# Side-chain replacements in a minibinder against ClpC1

The target is the ATP-dependent Clp protease ATP-binding subunit ClpC1 from Mycolicibacterium.

Target sequence: MFERYTEEAKELIGHAQLEARHLGHNMLGPEHLLLGALRTDGPVAVVLTEAGLSHPRAVETLRHFCGAEVPPPEGHVPFSDAGRAALGDAMTIADERGDRHIGAEHILLAVTCAEVDLTARLLGEMNVDVAALRARLAATTL

Starting binder sequence: SELERLKKELDKLAKKTYSLRYKYMKIASPEEIDEELVLYFYDLRNFAELIILESDDPNDAKQMISELEEVKKKFKKLIKELQ

Modelled complex:
């Protein structure tokens, strides 16, 4: 399981934990995986930035959606059902493409799949062309 | 079963290591924090959760236990050096 993930994907997921803690959220969801990707130094972060995403704006937008400032949680922030589903979908996407490993592109393809979740709302607020973004992610290779 | 025993051991180790990370982060100044180690621990803690919930392979749990034991030792050393 752990070995299938690329170093960029592992960094993404690790950063997602930190992002959820910084926001004071009690569940790690697809929105935090998106924020985690913006903290990596890889091709997926470039694709996201070129699509109009910036980490500071994304964080501010999520804080606006989720309400008042709270202290960071002291414990591990568990995955929400949606967060676990996104990682399961990333594995399925990699398998269907014949890729041996699970990269940040697979995670972000999974995260950008839904049309009516918090992540979709964030992308809409930031005027991201989701279809164009997903085409770029699908073309990304590592 | 061996799988269930390993998952219980993994869960206990992950929680113990998190407590050591918390202690380390509380006493270290921002300039003293090994950010690479902390991020790596968050990766291991995330994957420990996923292995406990999703994996049927005992080797996943064994490998994660080994990785967490090494990180636990590093946090203990860092705490000792800062005290």
């Amino acid at each position: 399981m752990f070995e299938r993930y690329t170093e960029e994907a592992k960094e993404l997921i690790g950063h997602a934990q930190l992002e959820a803690r910084h926001l004071g959220h009690n569940m790690l969801g697809p929105e935090h995986l998106l924020l985690g990707a913006l903290r990596t130094d890889g091709p997926v972060a470039v694709v996201l930035t070129e699509a109009g995403l910036s980490h500071p704006r994304a964080v501010e937008t999520l804080r606006h959606f989720c309400g008042a400032e709270v202290p960071p949680p002291e414990g591990h922030v568990p995955f929400s059902d949606a967060g676990r589903a996104a990682l399961g979908d990333a594995m399925t996407i990699a398998d269907e493409r014949g890729d041996r490993h699970i990269g940040a592109e697979h995670i972000l393809l999974a995260v950008t799949c839904a049309e009516v979740d918090l992540t979709a709302r964030l992308l809409g607020e930031m005027n991201v062309d989701v279809a164009a973004l997903r085409a770029r992610l699908a073309a990304t290779t590592l | 079963s061996e799988l269930e025993r390993l998952k219980k051991e993994l869960d206990k180790l992950a929680k113990k290591t998190y407590s050591l990370r918390y202690k380390y982060m509380k006493i270290a100044s921002p300039e003293e924090i090994d950010e690479e180690l902390v991020l790596y621990f968050y990766d291991l803690r995330n994957f420990a959760e996923l292995i406990i919930l999703e994996s049927d392979d005992p080797n996943d749990a064994k490998q994660m236990i080994s990785e967490l034991e090494e990180v636990k030792k590093k946090f203990k050393k860092l705490i000792k050096e800062l005290q």

All structures here, and all judgments of whether binding rises, falls or holds, are computed rather than measured.

## Step 1: E to T at position 49

If you replace E with T at binder position 49, predicted binding drops sharply. From helix 2, E49 hydrogen-bonds to the target's H76 and F79 backbone and rests against its P78 and F79. Threonine is probably too short to reach this loop, though the variant cannot be placed reliably on the target.

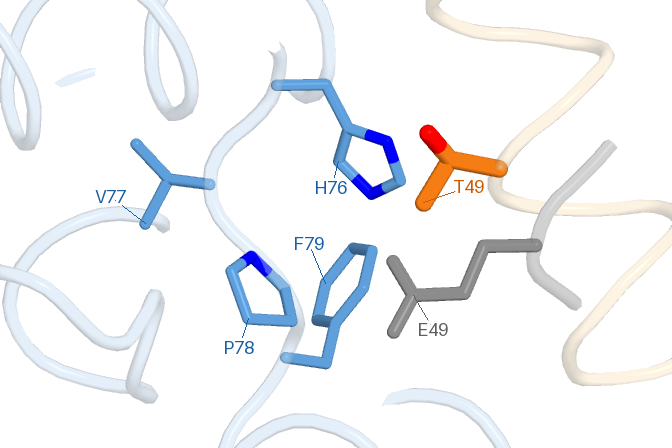
E to T at position 49, with the old side chain in gray, the new one in orange, and target H76, V77, P78 and F79 in blue. In every panel, a dashed line is a polar contact in that particular model; the description keeps to bonds found in a majority of the models.

## Step 2: R to S at position 45

With R to S at position 45, modelled affinity is much higher than the starting design's. On helix 2, R45 only leans on target H76, whereas S45 hydrogen-bonds to it. Binder E49 now packs against H76 too, and binder R21 bonds to the target's E74 backbone. A small polar residue may let this loop settle closer. S45 is carried forward.

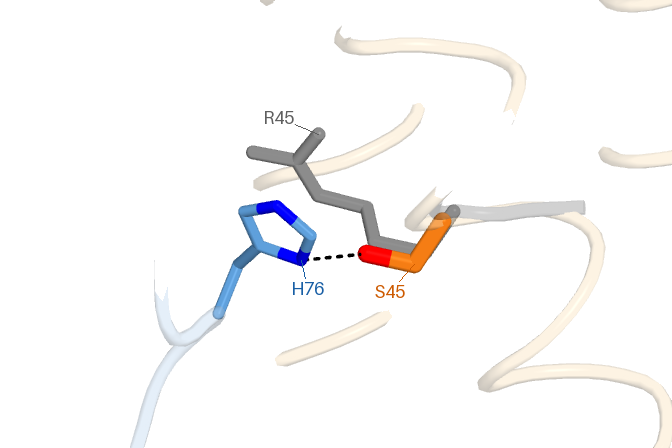
R to S at position 45, beside target H76.

## Step 3: F to M at position 47

The replacement here is F to M at position 47, and the result is a far looser predicted binder than the best design so far. Either side chain reaches from helix 2 to target F2, Y5 and I13, but binder L50 loses target R84, and binder D60 loses its bond to target M1. Flexible methionine may support this interface less well than a rigid ring.

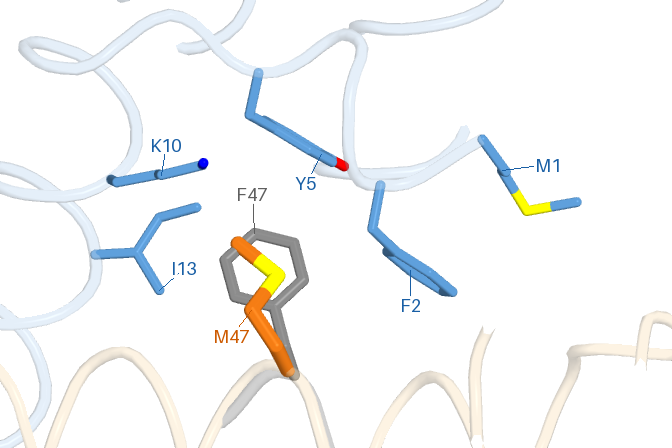
F to M at position 47, among target F2, Y5 and I13.

## Step 4: L to Y at position 50

Change L to Y at position 50, and computed binding goes down. L50, on helix 2, lies against target F79, R84 and L87. Tyrosine trades F79 for target M1, and binder Y42 loses target L18. The larger, more polar ring seems a poorer fit beside F79.

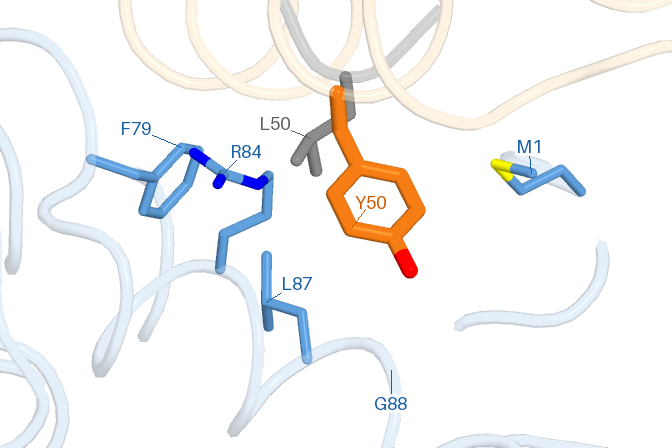
L to Y at position 50, with target M1, F79, R84 and L87.

## Step 5: F to V at position 47

The variant with F to V at position 47 has much lower predicted affinity than the best design so far. No dependable bound structure emerges. Valine is hydrophobic, but presumably too short to span target F2, Y5 and I13 as the ring does.

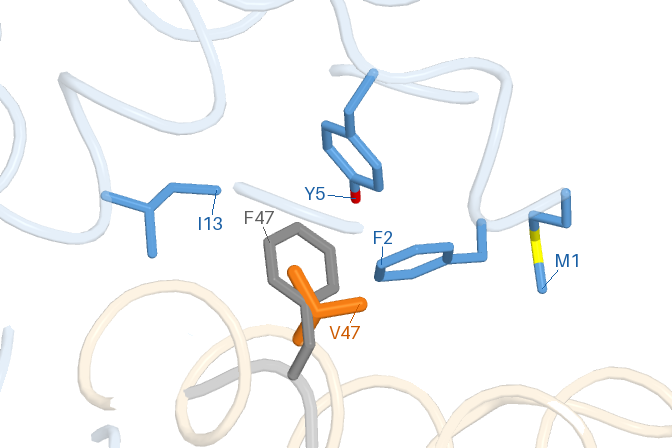
F to V at position 47, near target M1, F2, Y5 and I13.

## Step 6: Y to H at position 42

Next comes Y to H at position 42, which is expected to bind far more loosely. Y42, on helix 2, covers target Q17, L18 and R21 and hydrogen-bonds to that arginine. The variant's placement is uncertain, but a smaller, more polar ring plausibly covers this target helix poorly.

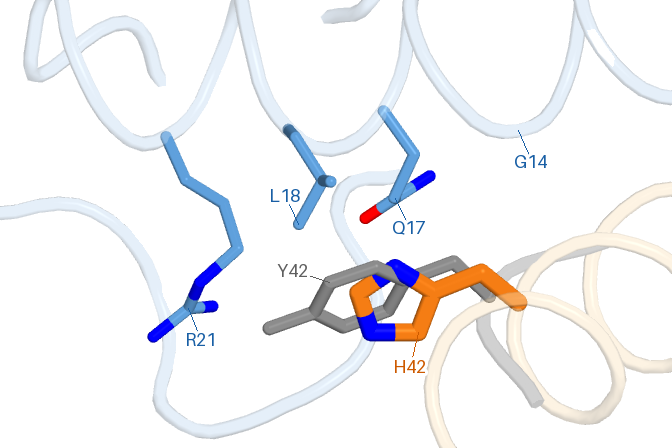
Y to H at position 42, facing target G14, Q17, L18 and R21.

## Step 7: F to G at position 47

If you change F to G at position 47, predicted binding falls steeply, and no trustworthy complex is obtained. Glycine leaves no side chain to meet target F2, Y5 and I13, and its flexibility may also destabilize the binder's helix 2.

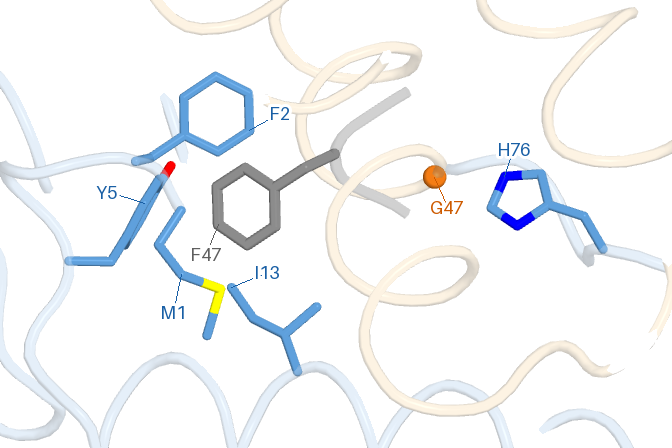
F to G at position 47, with target F2, Y5 and I13.

## Step 8: Y to W at position 18

With Y to W at position 18, computed affinity exceeds that of the best design so far. Y18, on helix 1, touches target G75 and H76. Tryptophan keeps these and adds target R21, so its broader ring may help by bridging the target's loop and helix. Nearby contacts shift, with binder Y42 gaining target G14 but losing its hydrogen bond to target R21. W18 is kept alongside S45.

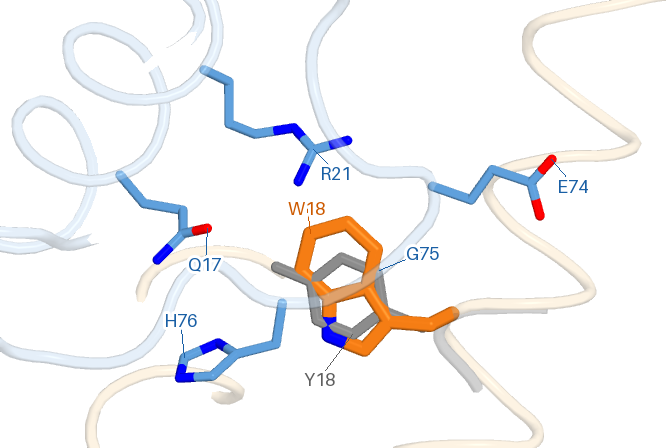
Y to W at position 18, with target Q17, R21, G75 and H76.

## Step 9: L to V at position 39

This step evaluates L to V at position 39, predicted to bind about as tightly as the best design so far. On helix 2, leucine meets target H15 and L18, while valine meets G14 and H15. The exchange appears even, and L39 stays.

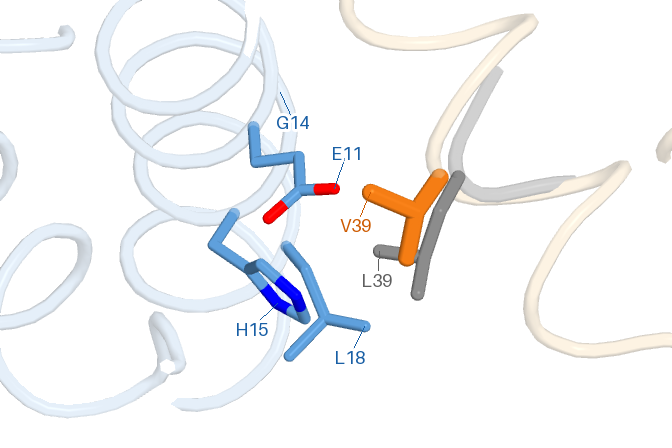
L to V at position 39, beside target G14, H15 and L18.

## Step 10: D to N at position 60

Change D to N at position 60, and modelled binding stays about level. D60, on helix 3, hydrogen-bonds to the target's M1 backbone, while asparagine only grazes target M1 and E3. That bond seems to contribute little, but D60 remains.

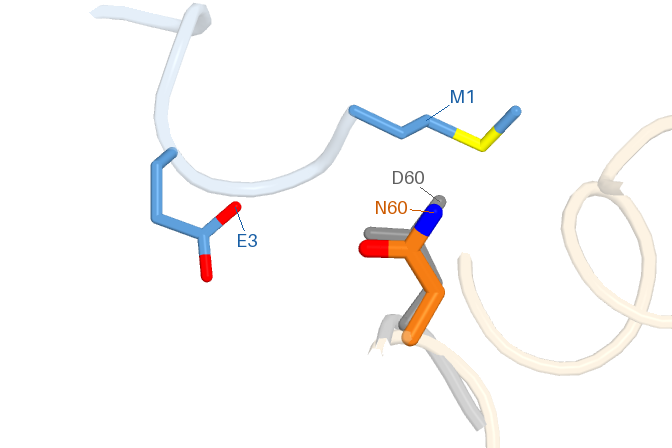
D to N at position 60, near target M1 and E3.

## Step 11: F to D at position 47

Predicted affinity is much lower with D in place of F at position 47. How the variant would sit is unclear, but burying a charge where the ring met target F2, Y5 and I13 is likely to be costly.

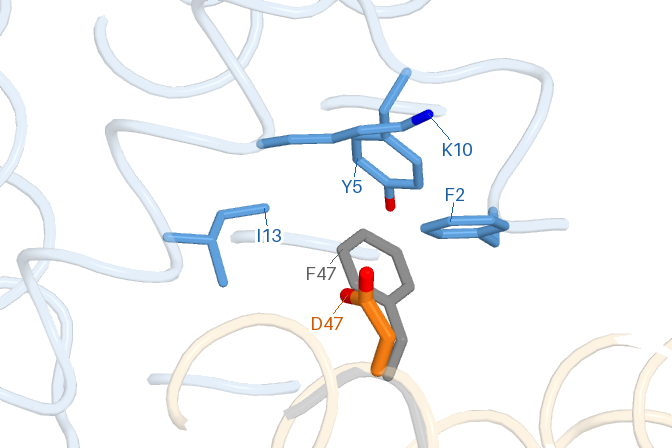
F to D at position 47, with the variant laid onto the earlier design's pose beside target F2, Y5, K10 and I13.

## Step 12: D to I at position 60

Here the replacement is D to I at position 60, giving a looser binder in the prediction. The bond to the target's M1 backbone gives way to packing on target F2, and binder L44 loses its own contact with F2. Since asparagine was tolerated, the likelier problem is a branched hydrophobic group disturbing its neighbours.

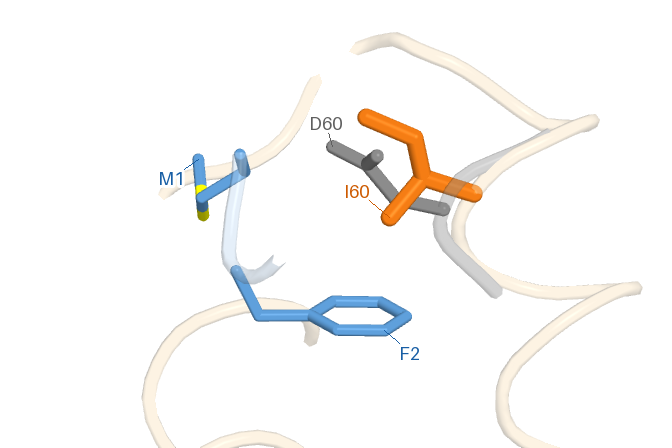
D to I at position 60, beside target M1 and F2.

## Step 13: F to M at position 47, with W18 present

If you make F to M at position 47 in the design now carrying W18, predicted binding goes down. Methionine keeps target F2 and I13 but misses Y5, and binder Q63 lets go of target E3. Again the ring appears to fill this patch better.

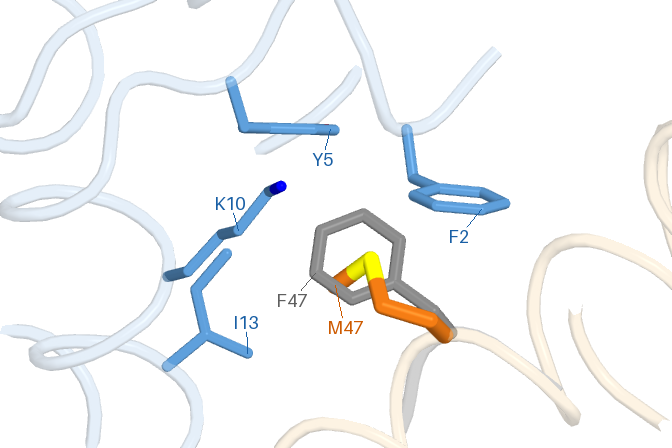
F to M at position 47, with target F2, Y5, K10 and I13.

## Step 14: Y to R at position 42

With Y to R at position 42, modelled affinity is far below that of the best design so far. Tyrosine lies across target G14, Q17, L18 and R21, whereas the variant has no well-defined position. Losing the ring and bringing positive charge near target R21 could both contribute.

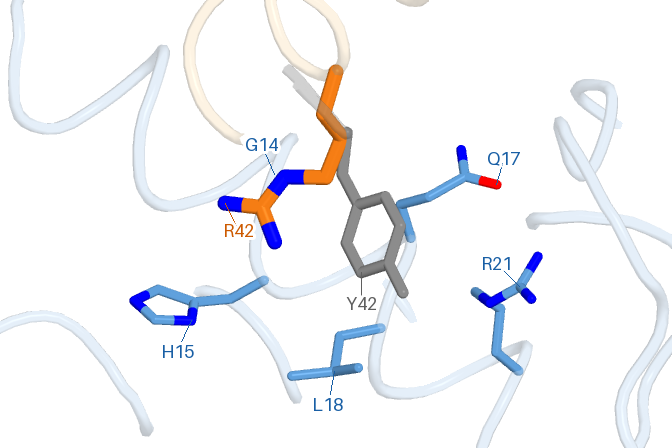
Y to R at position 42, facing target G14, Q17, L18 and R21.

## Step 15: D to S at position 43

Under evaluation is D to S at position 43, and the result is a tighter predicted binder. D43, on helix 2, rests against target K10 without forming a salt bridge. Serine hydrogen-bonds to that residue's backbone, and binder Y40 gains contact with target F2. A small neutral hydroxyl probably suits this close approach better than a carboxylate. S43 joins S45 and W18.

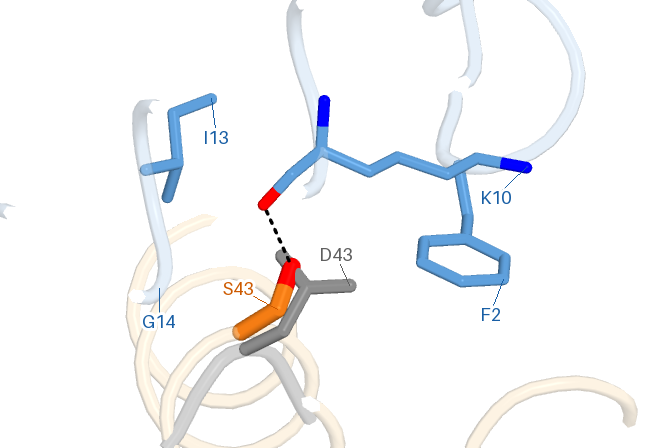
D to S at position 43, with target F2, K10, I13 and G14.

## Step 16: Q to N at position 63

Shorten Q to N at position 63, and computed binding hardly moves. Q63, on helix 3, packs against target E3 and hydrogen-bonds to it, while asparagine scarcely reaches it. The contact looks dispensable, though Q63 is retained.

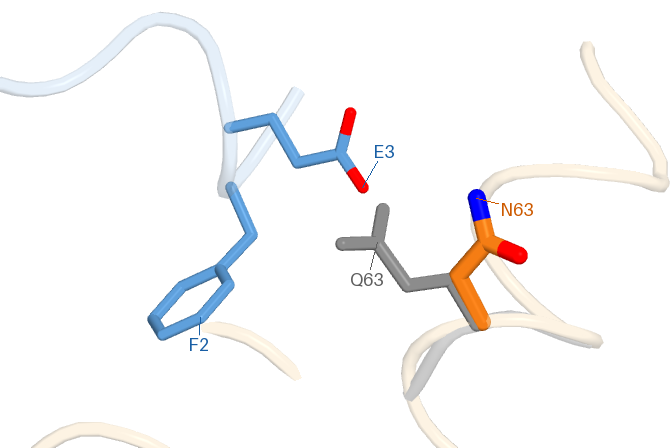
Q to N at position 63, near target F2 and E3.

## Step 17: Y to R at position 22

Expected affinity is about the same with Y to R at position 22. Both side chains extend from helix 1 to touch target E74, and arginine adds a salt bridge. Competition from water may offset that attraction. Y22 stays.

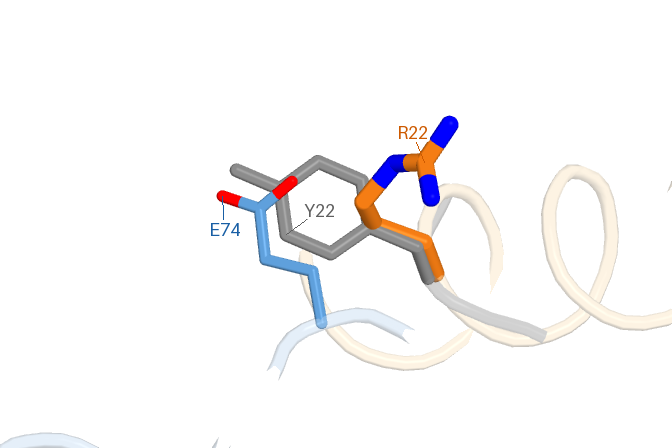
Y to R at position 22, beside target E74.

## Step 18: I to V at position 51

The replacement I to V at position 51 is predicted to bind about as tightly as the best design so far. Either residue, on helix 2, merely brushes target M1, so there is probably little to lose. I51 is retained.

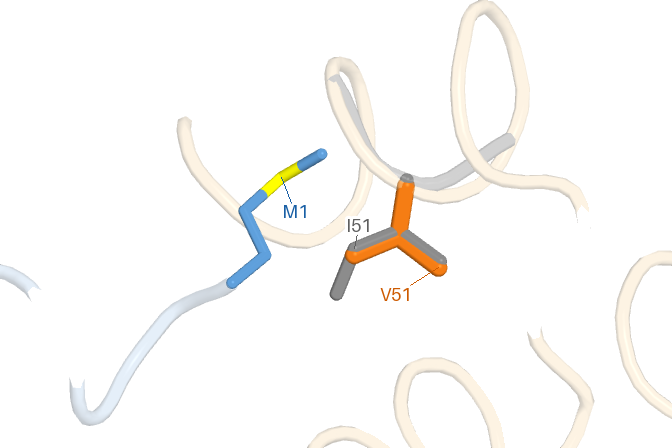
I to V at position 51, near target M1.

## Step 19: E to W at position 54

If you change E to W at position 54, predicted binding holds roughly steady. E54, on helix 2, forms a salt bridge with target R84. Tryptophan instead lies against target R84, L87 and G88, while binder E49 takes up a bridge to R84, perhaps compensating. E54 stays.

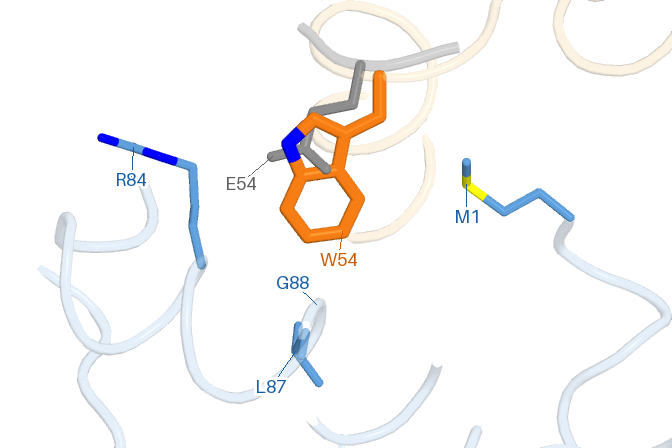
E to W at position 54, with target R84, L87 and G88.

## The resulting design

The best design overall combines Y to W at position 18, D to S at position 43 and R to S at position 45. It is predicted to bind far better than the start, with a confidently modelled interface.

Final sequence: SELERLKKELDKLAKKTWSLRYKYMKIASPEEIDEELVLYFYSLSNFAELIILESDDPNDAKQMISELEEVKKKFKKLIKELQ

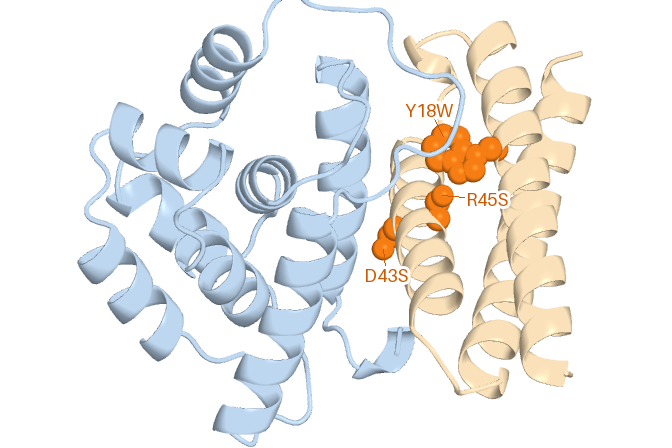
The whole final complex, with the target in pale blue, the binder in pale orange and side chains that differ from the start as orange spheres.

## What this target wants from a binder

The predictions favor an interface carried by the binder's helix 2. Position 47 wants phenylalanine against target F2, Y5 and I13, and position 42 wants tyrosine across target Q17, L18 and R21. Glutamate at 49 suits the target loop from H76 to F79, with leucine at 50 packing alongside. Binder N46 hydrogen-bonds to target Q17 and the I13 backbone, but its importance is untested.

Around this core, the predictions favor small hydrogen-bonding serines at 43 and 45 and a broad tryptophan at 18. Binder positions 22, 39, 51, 54 and 63 tolerate the replacements tried, and 60 accepts asparagine. They argue against isoleucine at 60, tyrosine at 50, threonine at 49, histidine or arginine at 42, and smaller, more flexible or charged residues in place of F47.